# Mutating a nanobody against an actinomycete RICIN domain

Let's begin on the surface that the nanobody covered. Our target was a RICIN domain-containing protein from Actinomycetes, and the site brought together a histidine-bearing loop, a nearby aspartate and a strand close to the C-terminus.

Target sequence: MTGAPGRGAPPSPTKTTGAADSGRQIVGHGSNRCITIPSGNATAGQQIQIADCRNASGQRWTFGGDGTVRSLGMCLDVAGGSTADGARVRLATCNGRSSQRFKLNTAHDLVSIPADRCVDVVEMNTANGAPLQIWQCSGTDNQKWSLG

Starting nanobody: QVQLVESGGGLVQAGGSLRLSCAASGNISRARFMGWYRQTPGSQRELVATINYAGGRFAGNTNYVDSVKGRFTISGDNAKNTVYLQMSSLKPEDTAVYYCNLKQESPVGPYFENYWGQGTQVTVSS

A model of the two together, with the target as the first chain:
Amino acid sequence: MTGAPGRGAPPSPTKTTGAADSGRQIVGHGSNRCITIPSGNATAGQQIQIADCRNASGQRWTFGGDGTVRSLGMCLDVAGGSTADGARVRLATCNGRSSQRFKLNTAHDLVSIPADRCVDVVEMNTANGAPLQIWQCSGTDNQKWSLG
Amino acid sequence: QVQLVESGGGLVQAGGSLRLSCAASGNISRARFMGWYRQTPGSQRELVATINYAGGRFAGNTNYVDSVKGRFTISGDNAKNTVYLQMSSLKPEDTAVYYCNLKQESPVGPYFENYWGQGTQVTVSS
């Protein structure tokens, strides 16, 4: 939920957010598209992608105090526990390992904590289905994210 | 405070065209996107088209939902802070209330603030 309220127009049903709702969409600054579990299929190993924001269950993410970013009972995960540029961001069973520790900071970087690298849309692609990876933080829009 | 004023909706026959406008005013210094969403009764508001906005001007980057590609064009007028949706080859399934949206970065956290117009009805008759 919590976009700023619009003036004069009835909003859509507001059931979707406030701090108490089940997760928030994570919106990319390059595309206005959302971090998405493909087709809402919460199977371990799914390549995480951007796709049009539809407030779907596979697009709502909860940031845990343990650094996890969760949707549909599963976690964002850096594949193989890699800390290298180009390591893919996938869905995985939440397992407490450091590959599942992220932070979204006020500079709008979504950082893999052990890798000290930013969640990045591969090749600055803005299209639906573009995959996510970690990459050296560069400040480019394909590495910038806002809850929205 | 941000205000969005929409115009241009109406009734049109299938195959026809409409142009929607949305003028933005107020403090939009942190704006990143403007765009159009639409909603039918019983459904969630869905994206139609967006255009990047930064530094007081519309950037050329645009994105569209697949069902409107090739038929709808989003554009902006920097001098008027106005975004347009040119809709062509309209189909009955395009019937909806169309809402202007502006997203801007919160100054106090990693959030977007979303602003919405009042909505304008588009009705496409067969």
């Amino acid at each position: 939920m919590t976009g700023a309220p619009g003036r004069g127009a009835p909003p859509s049903p507001t059931k979707t957010t406030g701090a108490a709702d089940s997760g928030r969409q994570i919106v990319g600054h390059g595309s206005n598209r959302c971090i998405t579990i493909p087709s809402g299929n919460a199977t371990a190993g799914q390549q995480i992608q951007i796709a049009d924001c539809r407030n779907a269950s596979g697009q709502r993410w909860t940031f845990g105090g343990d650094g996890t970013v969760r949707s549909l009972g599963m976690c964002l995960d850096v594949a193989g526990g890699s800390t290298a540029d180009g390591a893919r961001v996938r869905l995985a069973t939440c397992n407490g390992r450091s590959s599942q520790r992220f932070k979204l900071n006020t500079a709008h970087d979504l950082v893999s904590i052990p890798a000290d690298r930013c969640v990045d849309v591969v090749e600055m692609n803005t299209a639906n289905g573009a995959p996510l990876q970690i990459w050296q933080c560069s400040g480019t829009d394909n590495q910038k994210w806002s809850l929205g | 405070q941000v205000q969005l004023v929409e115009s241009g909706g109406g009734l049109v026959q299938a195959g026809g065209s409409l142009r929607l406008s949305c003028a933005a005013s107020g403090n939009i210094s942190r704006a990143r996107f403007m765009g159009w969403y639409r909603q039918t009764p019983g459904s969630q508001r869905e994206l139609v088209a967006t255009i990047n906005y930064a530094g007081g001007r519309f950037a050329g980057n645009t994105n569209y939902v697949d069902s409107v590609k090739g038929r709808f064009t989003i554009s902006g007028d920097n001098a008027k802070n106005t975004v347009y949706l040119q809709m062509s080859s309209l189909k009955p399934e395009d019937t909806a209330v169309y809402y202007c949206n502006l997203k801007q970065e919160s100054p106090v956290g990693p959030y977007f603030e979303n602003y919405w117009g009042q909505g304008t009805q588009v009705t496409v008759s067969s």

Every structure and binding outcome here came from a prediction model, and none was measured. Numbering runs sequentially along each chain, with no antibody scheme.

At the start, the binder's CDR1 met target H29, S31, N32 and D141, while CDR3 lay against target V27, H29, S146 and L147. A script chose the mutations, and each new design was built on and compared with the best so far, which I'll call the working design.

## R32K/F112I

We start with binder R32, in CDR1, which formed a salt bridge with target D141 and a hydrogen bond to the H29 backbone. Binder F112, in CDR3, rested on target V27, H29 and S146 and paired backbones with L147. With lysine and isoleucine in their places, predicted binding was far weaker.

The lysine touched target H29 but made neither polar contact. The isoleucine kept the backbone pairing but lost target V27 and H29. Either loss could have mattered.

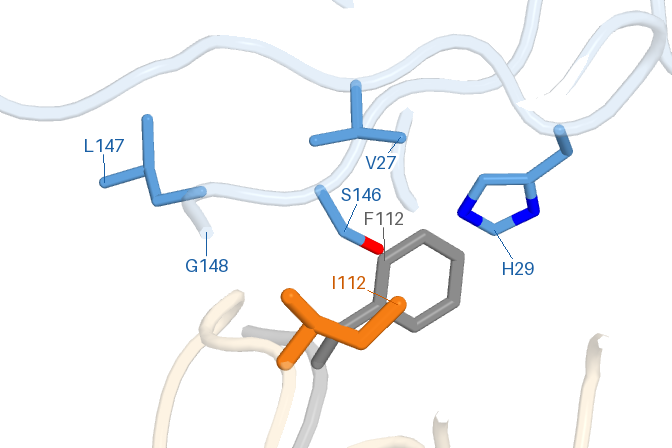
F112I, with the old side chain gray, the new one orange, and target V27, H29, S146, L147 and G148 blue. These views use one predicted model apiece and draw its polar contacts as dashes; the discussion ignores those that don't recur across predictions.

## R32N/F33S

This design changed binder R32, the partner of target D141, and its neighbour F33, whose ring covered target H29, S31 and N32. It ranked far worse.

The nanobody could not be placed reliably, so I have no new contacts to describe. Removing a charge and a ring together probably left CDR1 little to hold on with.

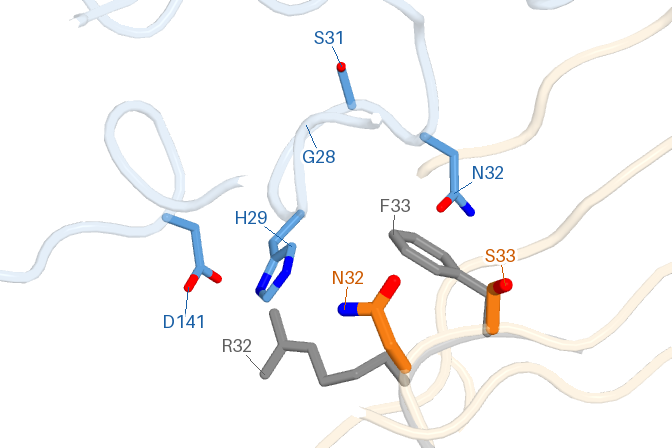
R32N/F33S beside target H29, S31, N32 and D141.

## E105K/F112Y

In CDR3, E105 lay against target H29 and had its charge reversed, while F112, on target V27, H29 and S146, gained a hydroxyl. The pair was predicted to be strongly deleterious.

No dependable binding arrangement emerged. Lysine may have been a poor neighbour for the histidine, but its effect was not isolated.

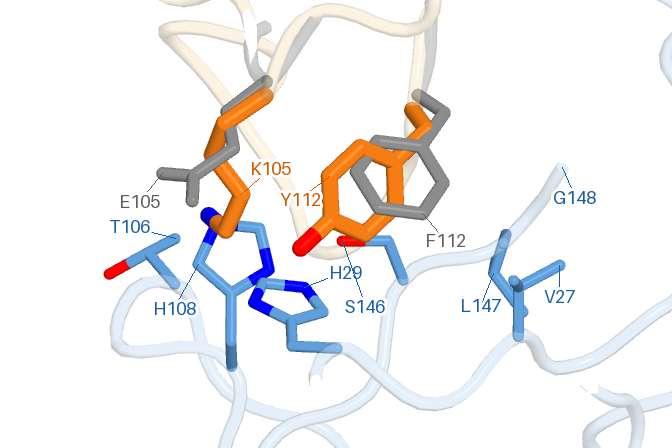
E105K/F112Y laid onto the earlier pose, near target V27, H29, H108 and S146.

## A54R/E105P

Binder A54, in CDR2, had no consistent contact, and E105 leaned on target H29. With arginine and proline there, predicted binding was stronger, and this became the working design.

The nanobody shifted. Its new arginine formed a salt bridge with target D141, and the proline touched both H29 and H108 of the target. Binder S106 and G109 gained backbone hydrogen bonds to that H108, although framework N63 stopped packing against target R33. Plausibly, arginine supplied reach and complementary charge while proline stiffened CDR3, but we can't divide the credit.

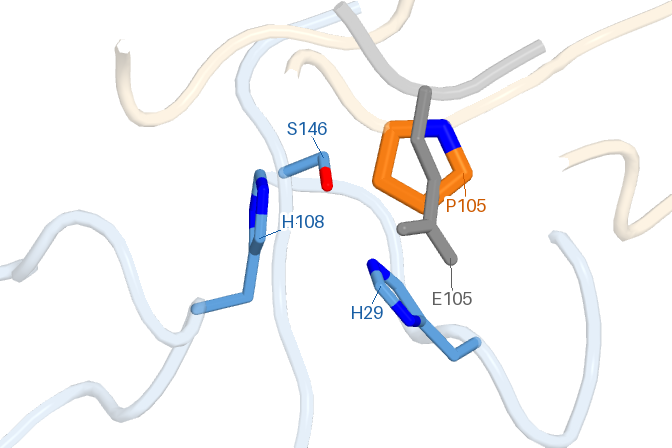
E105P beside target H29, H108 and S146.

## Y111D/E113D

Further along CDR3, Y111 rested on target L147, while E113 had no lasting partner. Turning both into aspartate gave a design that ranked better, and both mutations were carried forward.

Binder D111 now made a salt bridge with target R24, and binder P110 settled against target L147. The loop seemed to gain a charge pair while keeping the leucine covered. The contacts did not reveal any role for E113D.

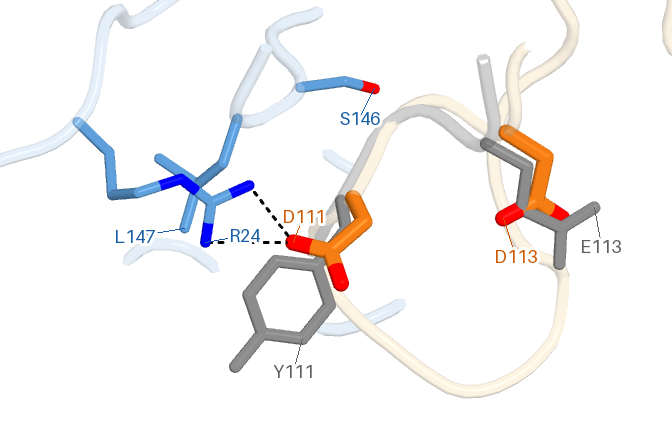
Y111D/E113D with target R24, S146 and L147.

## D111T/F112V

Here two β-branched residues replaced binder D111, paired with target R24, and F112, spread over target V27, H29 and S146. The design underperformed badly in silico.

Its position on the target was uncertain. Threonine lacks the charge and valine lacks the ring's reach, so two adjacent anchors may have gone at once.

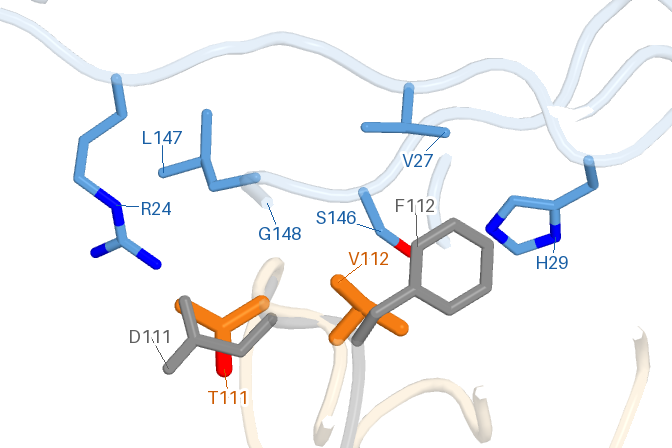
D111T/F112V near target R24, V27, H29, S146 and L147.

## F33K/R54K

Lysines went in for binder F33, on target H29, S31 and N32, and binder R54, bridged to target D141. Predicted binding weakened.

In a shifted pose, binder K54 kept the salt bridge. Binder K33 hydrogen-bonded to target N32 but no longer covered H29 or S31, and framework N63 moved its hydrogen bonds from target S31 and R33 to target C53 and R54. Because the charge pair survived, I suspect the missing ring mattered more.

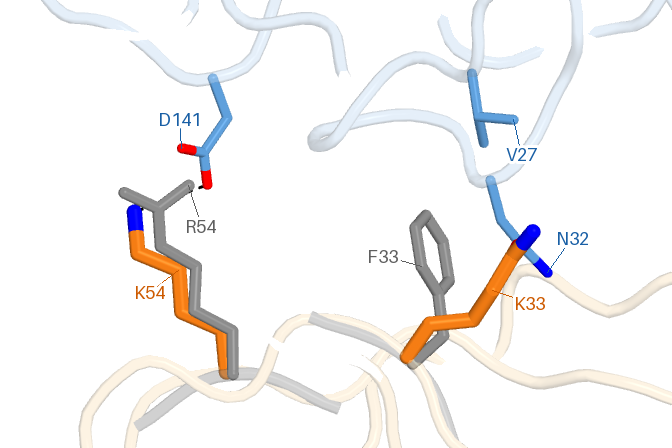
F33K/R54K near target V27, N32 and D141, with the old binder laid onto the new pose.

## T50E/P105Y

By this point T50, in CDR2, was hydrogen-bonded to target N32, and binder P105 sat against target H29 and H108. Glutamate and tyrosine at these positions ranked far worse.

There was no trustworthy pose to inspect. Both replacements are larger, so crowding was one possible cause, and a looser CDR3 without its proline was another.

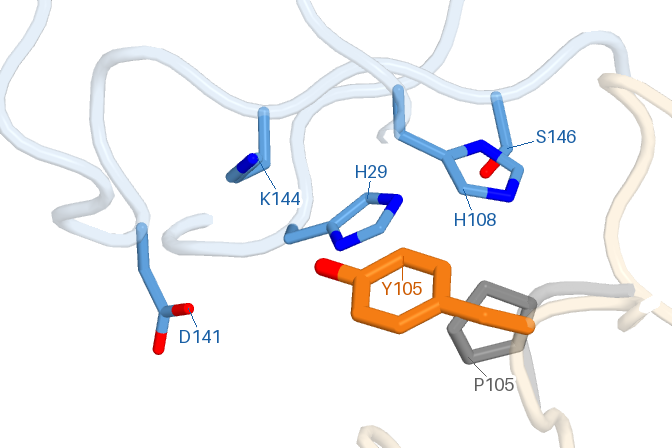
P105Y laid onto the earlier pose, among target H29, H108, D141, K144 and S146.

## R32K/D111N

In the working design, binder R32 now only grazed target H29 and D141, while binder D111 paired with target R24. These two conservative mutations were together predicted to be deleterious.

The lysine did form a salt bridge with target D141, and the asparagine hydrogen-bonded to target R24. But binder T50, N52 and N63 lost hydrogen bonds to the target's G30–N32 stretch. Those losses, or the missing charge at binder position 111, may have outweighed the new bridge.

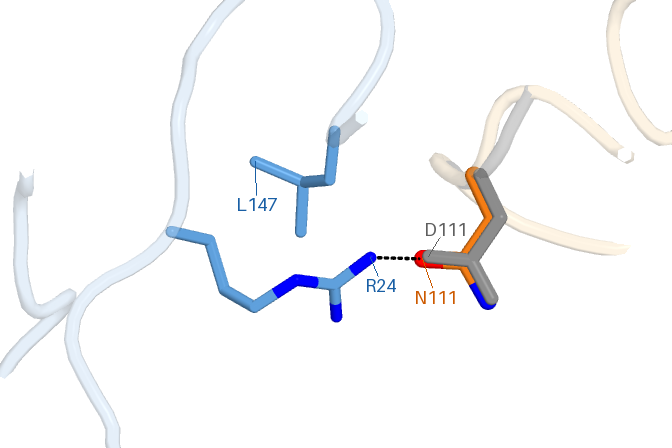
D111N beside target R24 and L147.

## F33L/F112Y

Now consider the binder's two phenylalanines on target H29: F33 also covered target S31 and N32, and F112 also covered target V27 and S146. With leucine and tyrosine, the design ranked worse.

The pose moved. The tyrosine kept the old packing and added a hydrogen bond to target N32, whereas the leucine touched only that asparagine. Binder R32 regained target D141, but hydrogen bonds around target G30–N32 were rearranged. Leucine's smaller footprint looked the likelier cost.

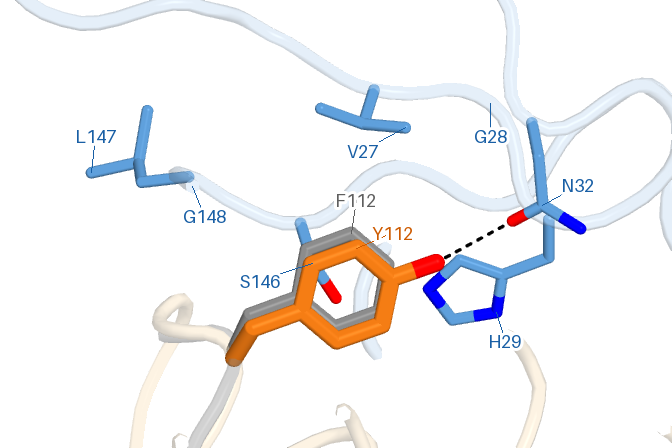
F112Y near target V27, H29, N32 and S146, with the old binder laid onto the new pose.

## F33L/S106F

The same mutation of binder F33, over target H29, S31 and N32, was paired with one at binder S106, whose backbone bonded to target H108. Predicted binding was much weaker.

The prediction settled on no clear placement. Since F33L had cost less with its previous partner, a bulky ring at this CDR3 position may have added a penalty.

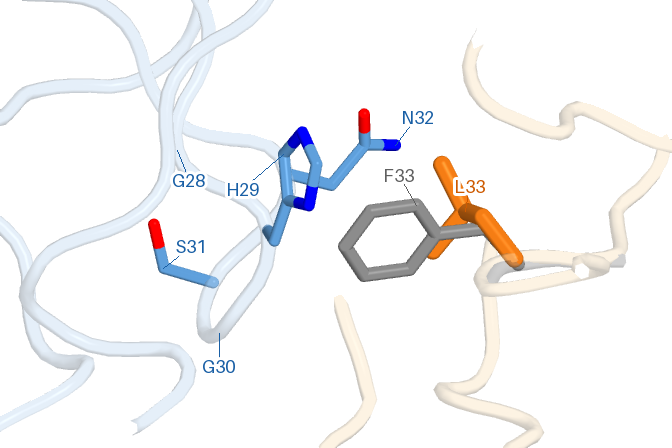
F33L laid onto the earlier pose, against target G28 through N32.

## I28T/F112W

Binder I28, in CDR1, made no regular contact, and F112 still lay on target V27, H29 and S146. The threonine and tryptophan version outperformed the working design in silico and replaced it.

In a shifted pose, tryptophan retained the old contacts, extended its packing to target L147 and hydrogen-bonded to the target S146 backbone. Binder R32 bridged to target D141, and binder K103 bonded to target N32, although the hydrogen bonds from CDR3 to target H108 and from binder N63 to target R33 were lost. A broad indole with its own hydrogen-bond donor plausibly suited this strand, but I28T may also have contributed.

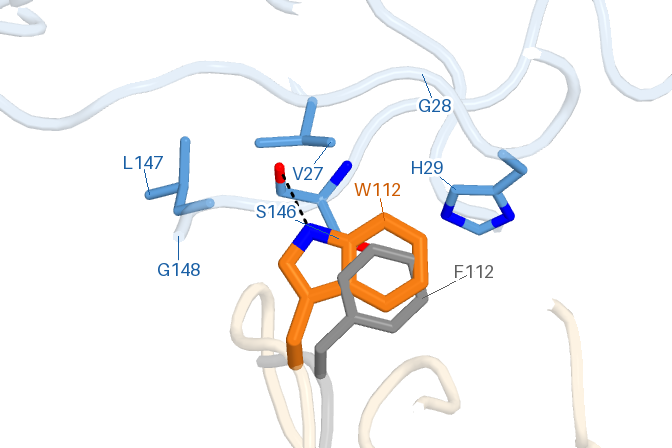
F112W among target V27, H29, S146 and L147, with the old binder laid onto the new pose.

## R32Q/D111S

Binder R32 and D111 each held a salt bridge, to target D141 and R24 respectively. Making both neutral was predicted to be highly deleterious.

The complex was too uncertain to read. Glutamine and serine can hydrogen-bond, but that presumably could not replace two charge pairs.

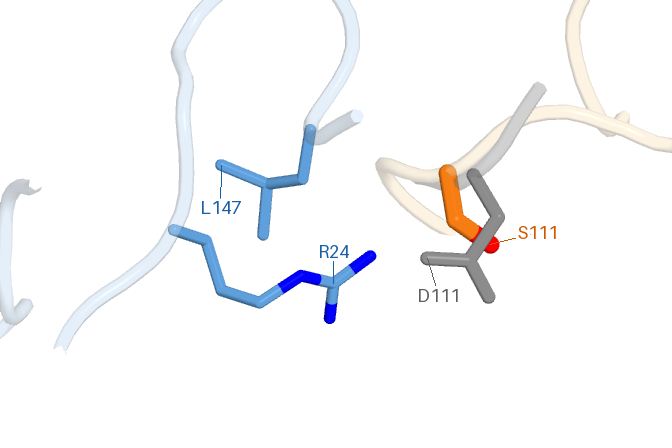
D111S beside target R24 and L147.

## K103S/D111E

This design shortened binder K103, hydrogen-bonded to target N32, and lengthened D111, the partner of target R24. It ranked far below the working design.

No reliable pose was found, even with the negative charge preserved. Serine may have fallen short of the asparagine, or glutamate may have misplaced its carboxylate.

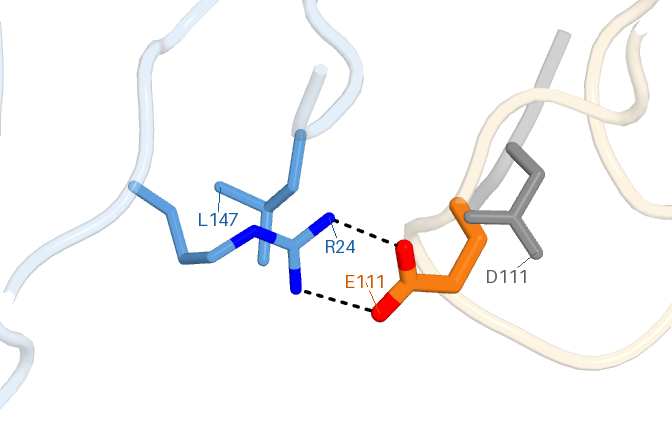
D111E beside target R24 and L147.

## N52V/G109H

In CDR2, N52 hydrogen-bonded to the backbone of target G30, while in CDR3, G109 just brushed target H108. With valine and histidine, predicted binding was far weaker.

The valine found no stable partner, and the histidine only skimmed target T106 and H108. The nanobody shifted, gaining hydrogen bonds to target R33, D52 and H108, but binder R32 lost its salt bridge and binder T50 its bond to target N32. Valine's side chain cannot hydrogen-bond, which may have loosened CDR2, and losing glycine may have strained CDR3.

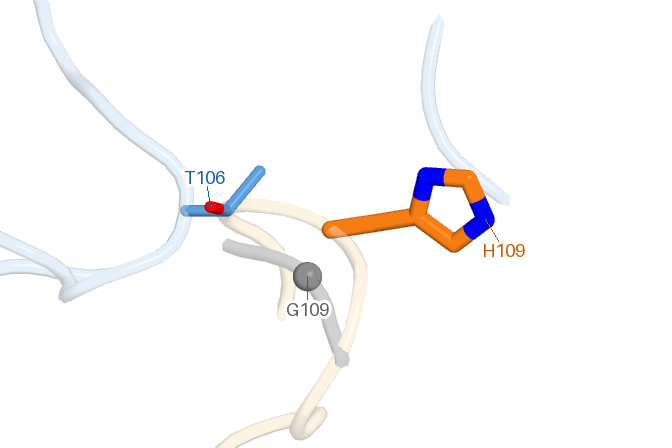
G109H near target T106.

## R32N/R54L

Binder R32 and R54 both formed salt bridges with target D141. Exchanging them for asparagine and leucine made the design underperform by a wide margin in silico.

The asparagine touched target H29 and bonded to its backbone, while the leucine hardly reached H29 or D141. As the pose changed, binder W112 lost its hydrogen bonds to target S146 and L147, and binder K69 approached the like-charged target R54. Leaving the aspartate without these partners apparently disturbed the wider interface.

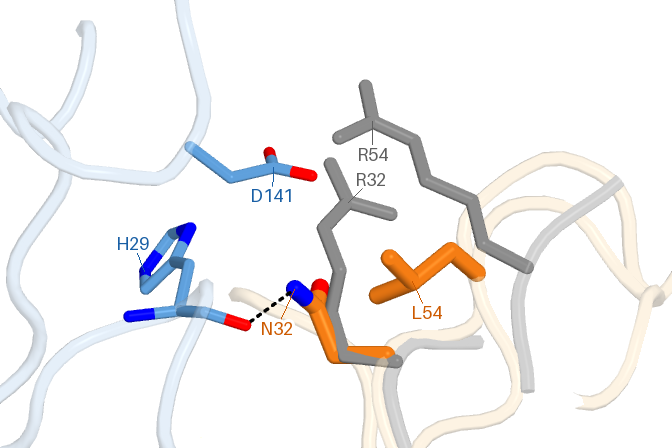
R32N/R54L with target H29 and D141.

## P105L/D111V

Aliphatic residues replaced binder P105, on target H29 and H108, and D111, bridged to target R24. The combination ranked far worse.

The leucine kept only target H29, and the valine made merely glancing contacts. The shifted nanobody gained contact with target R33, but lost the bridge from binder R32 to target D141 and hydrogen bonds to target G30 and S31. Added hydrophobicity seemed a poor substitute for loop rigidity and charge.

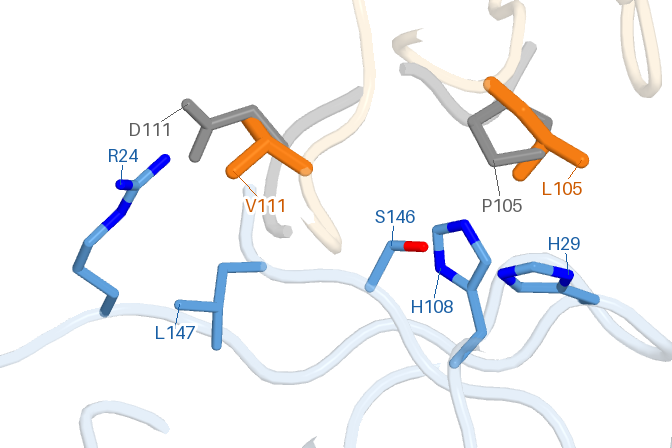
P105L/D111V among target R24, H29, H108, S146 and L147.

## P105V/D111Y

Binder P105, against target H29 and H108, became valine, and D111, paired with target R24, reverted to tyrosine. Predicted binding was much weaker.

The valine retained only target H108. The tyrosine lay on target R24 and L147 without a salt bridge. The pose moved, and binder R32, T50 and N52 lost their polar links to target D141, N32 and G30. Again, the proline's shape, the aspartate's charge or both probably helped seat the nanobody.

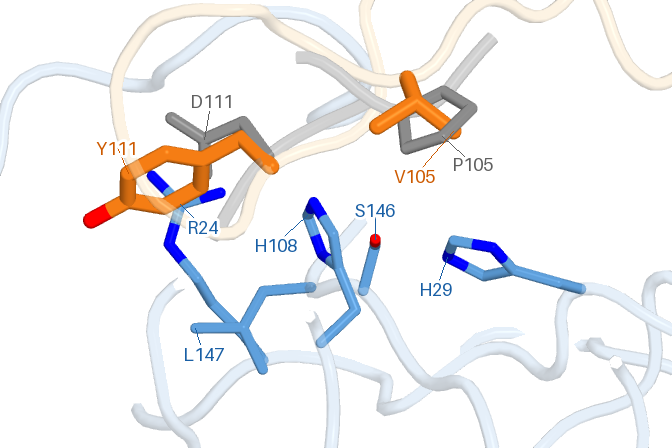
P105V/D111Y among target R24, H29, H108, S146 and L147.

## I28T/A54R/E105P/Y111D/F112W/E113D

The best design overall was the one reached with I28T/F112W, which also carried A54R/E105P and Y111D/E113D. It ranked far better than the start, and its interface was predicted with confidence.

Its sequence: QVQLVESGGGLVQAGGSLRLSCAASGNTSRARFMGWYRQTPGSQRELVATINYRGGRFAGNTNYVDSVKGRFTISGDNAKNTVYLQMSSLKPEDTAVYYCNLKQPSPVGPDWDNYWGQGTQVTVSS

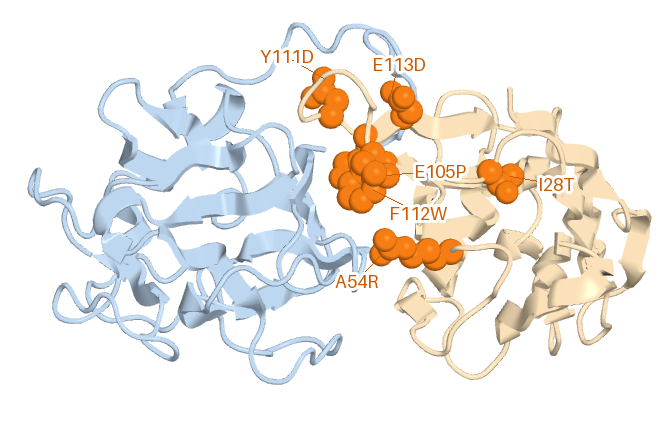
The whole final complex, with the target pale blue, the binder pale orange and side chains that differ from the start as orange spheres.

So what did this target want from a binder? Mutations always came in pairs, so the preferences at single positions remain inferences. The predictions favored aromatic rings around target H29: phenylalanine at binder position 33, and tryptophan at 112, where the backbone also paired with target L147. They favored complementary charges, with arginines at binder positions 32 and 54 facing target D141, and aspartate at 111 facing target R24. They also favored proline at binder position 105, against target H29 and H108, and polar side chains at binder positions 50, 52 and 103, which joined framework N61 and N63 in hydrogen-bonding to target G30–N32.

The changes to avoid, going by the predictions, were shrinking either ring, neutralizing those charges, replacing the proline or adding bulk at binder positions 106 and 109. Even designs with charge-preserving swaps ranked worse, which suggested that a side chain's reach and shape could matter alongside its charge.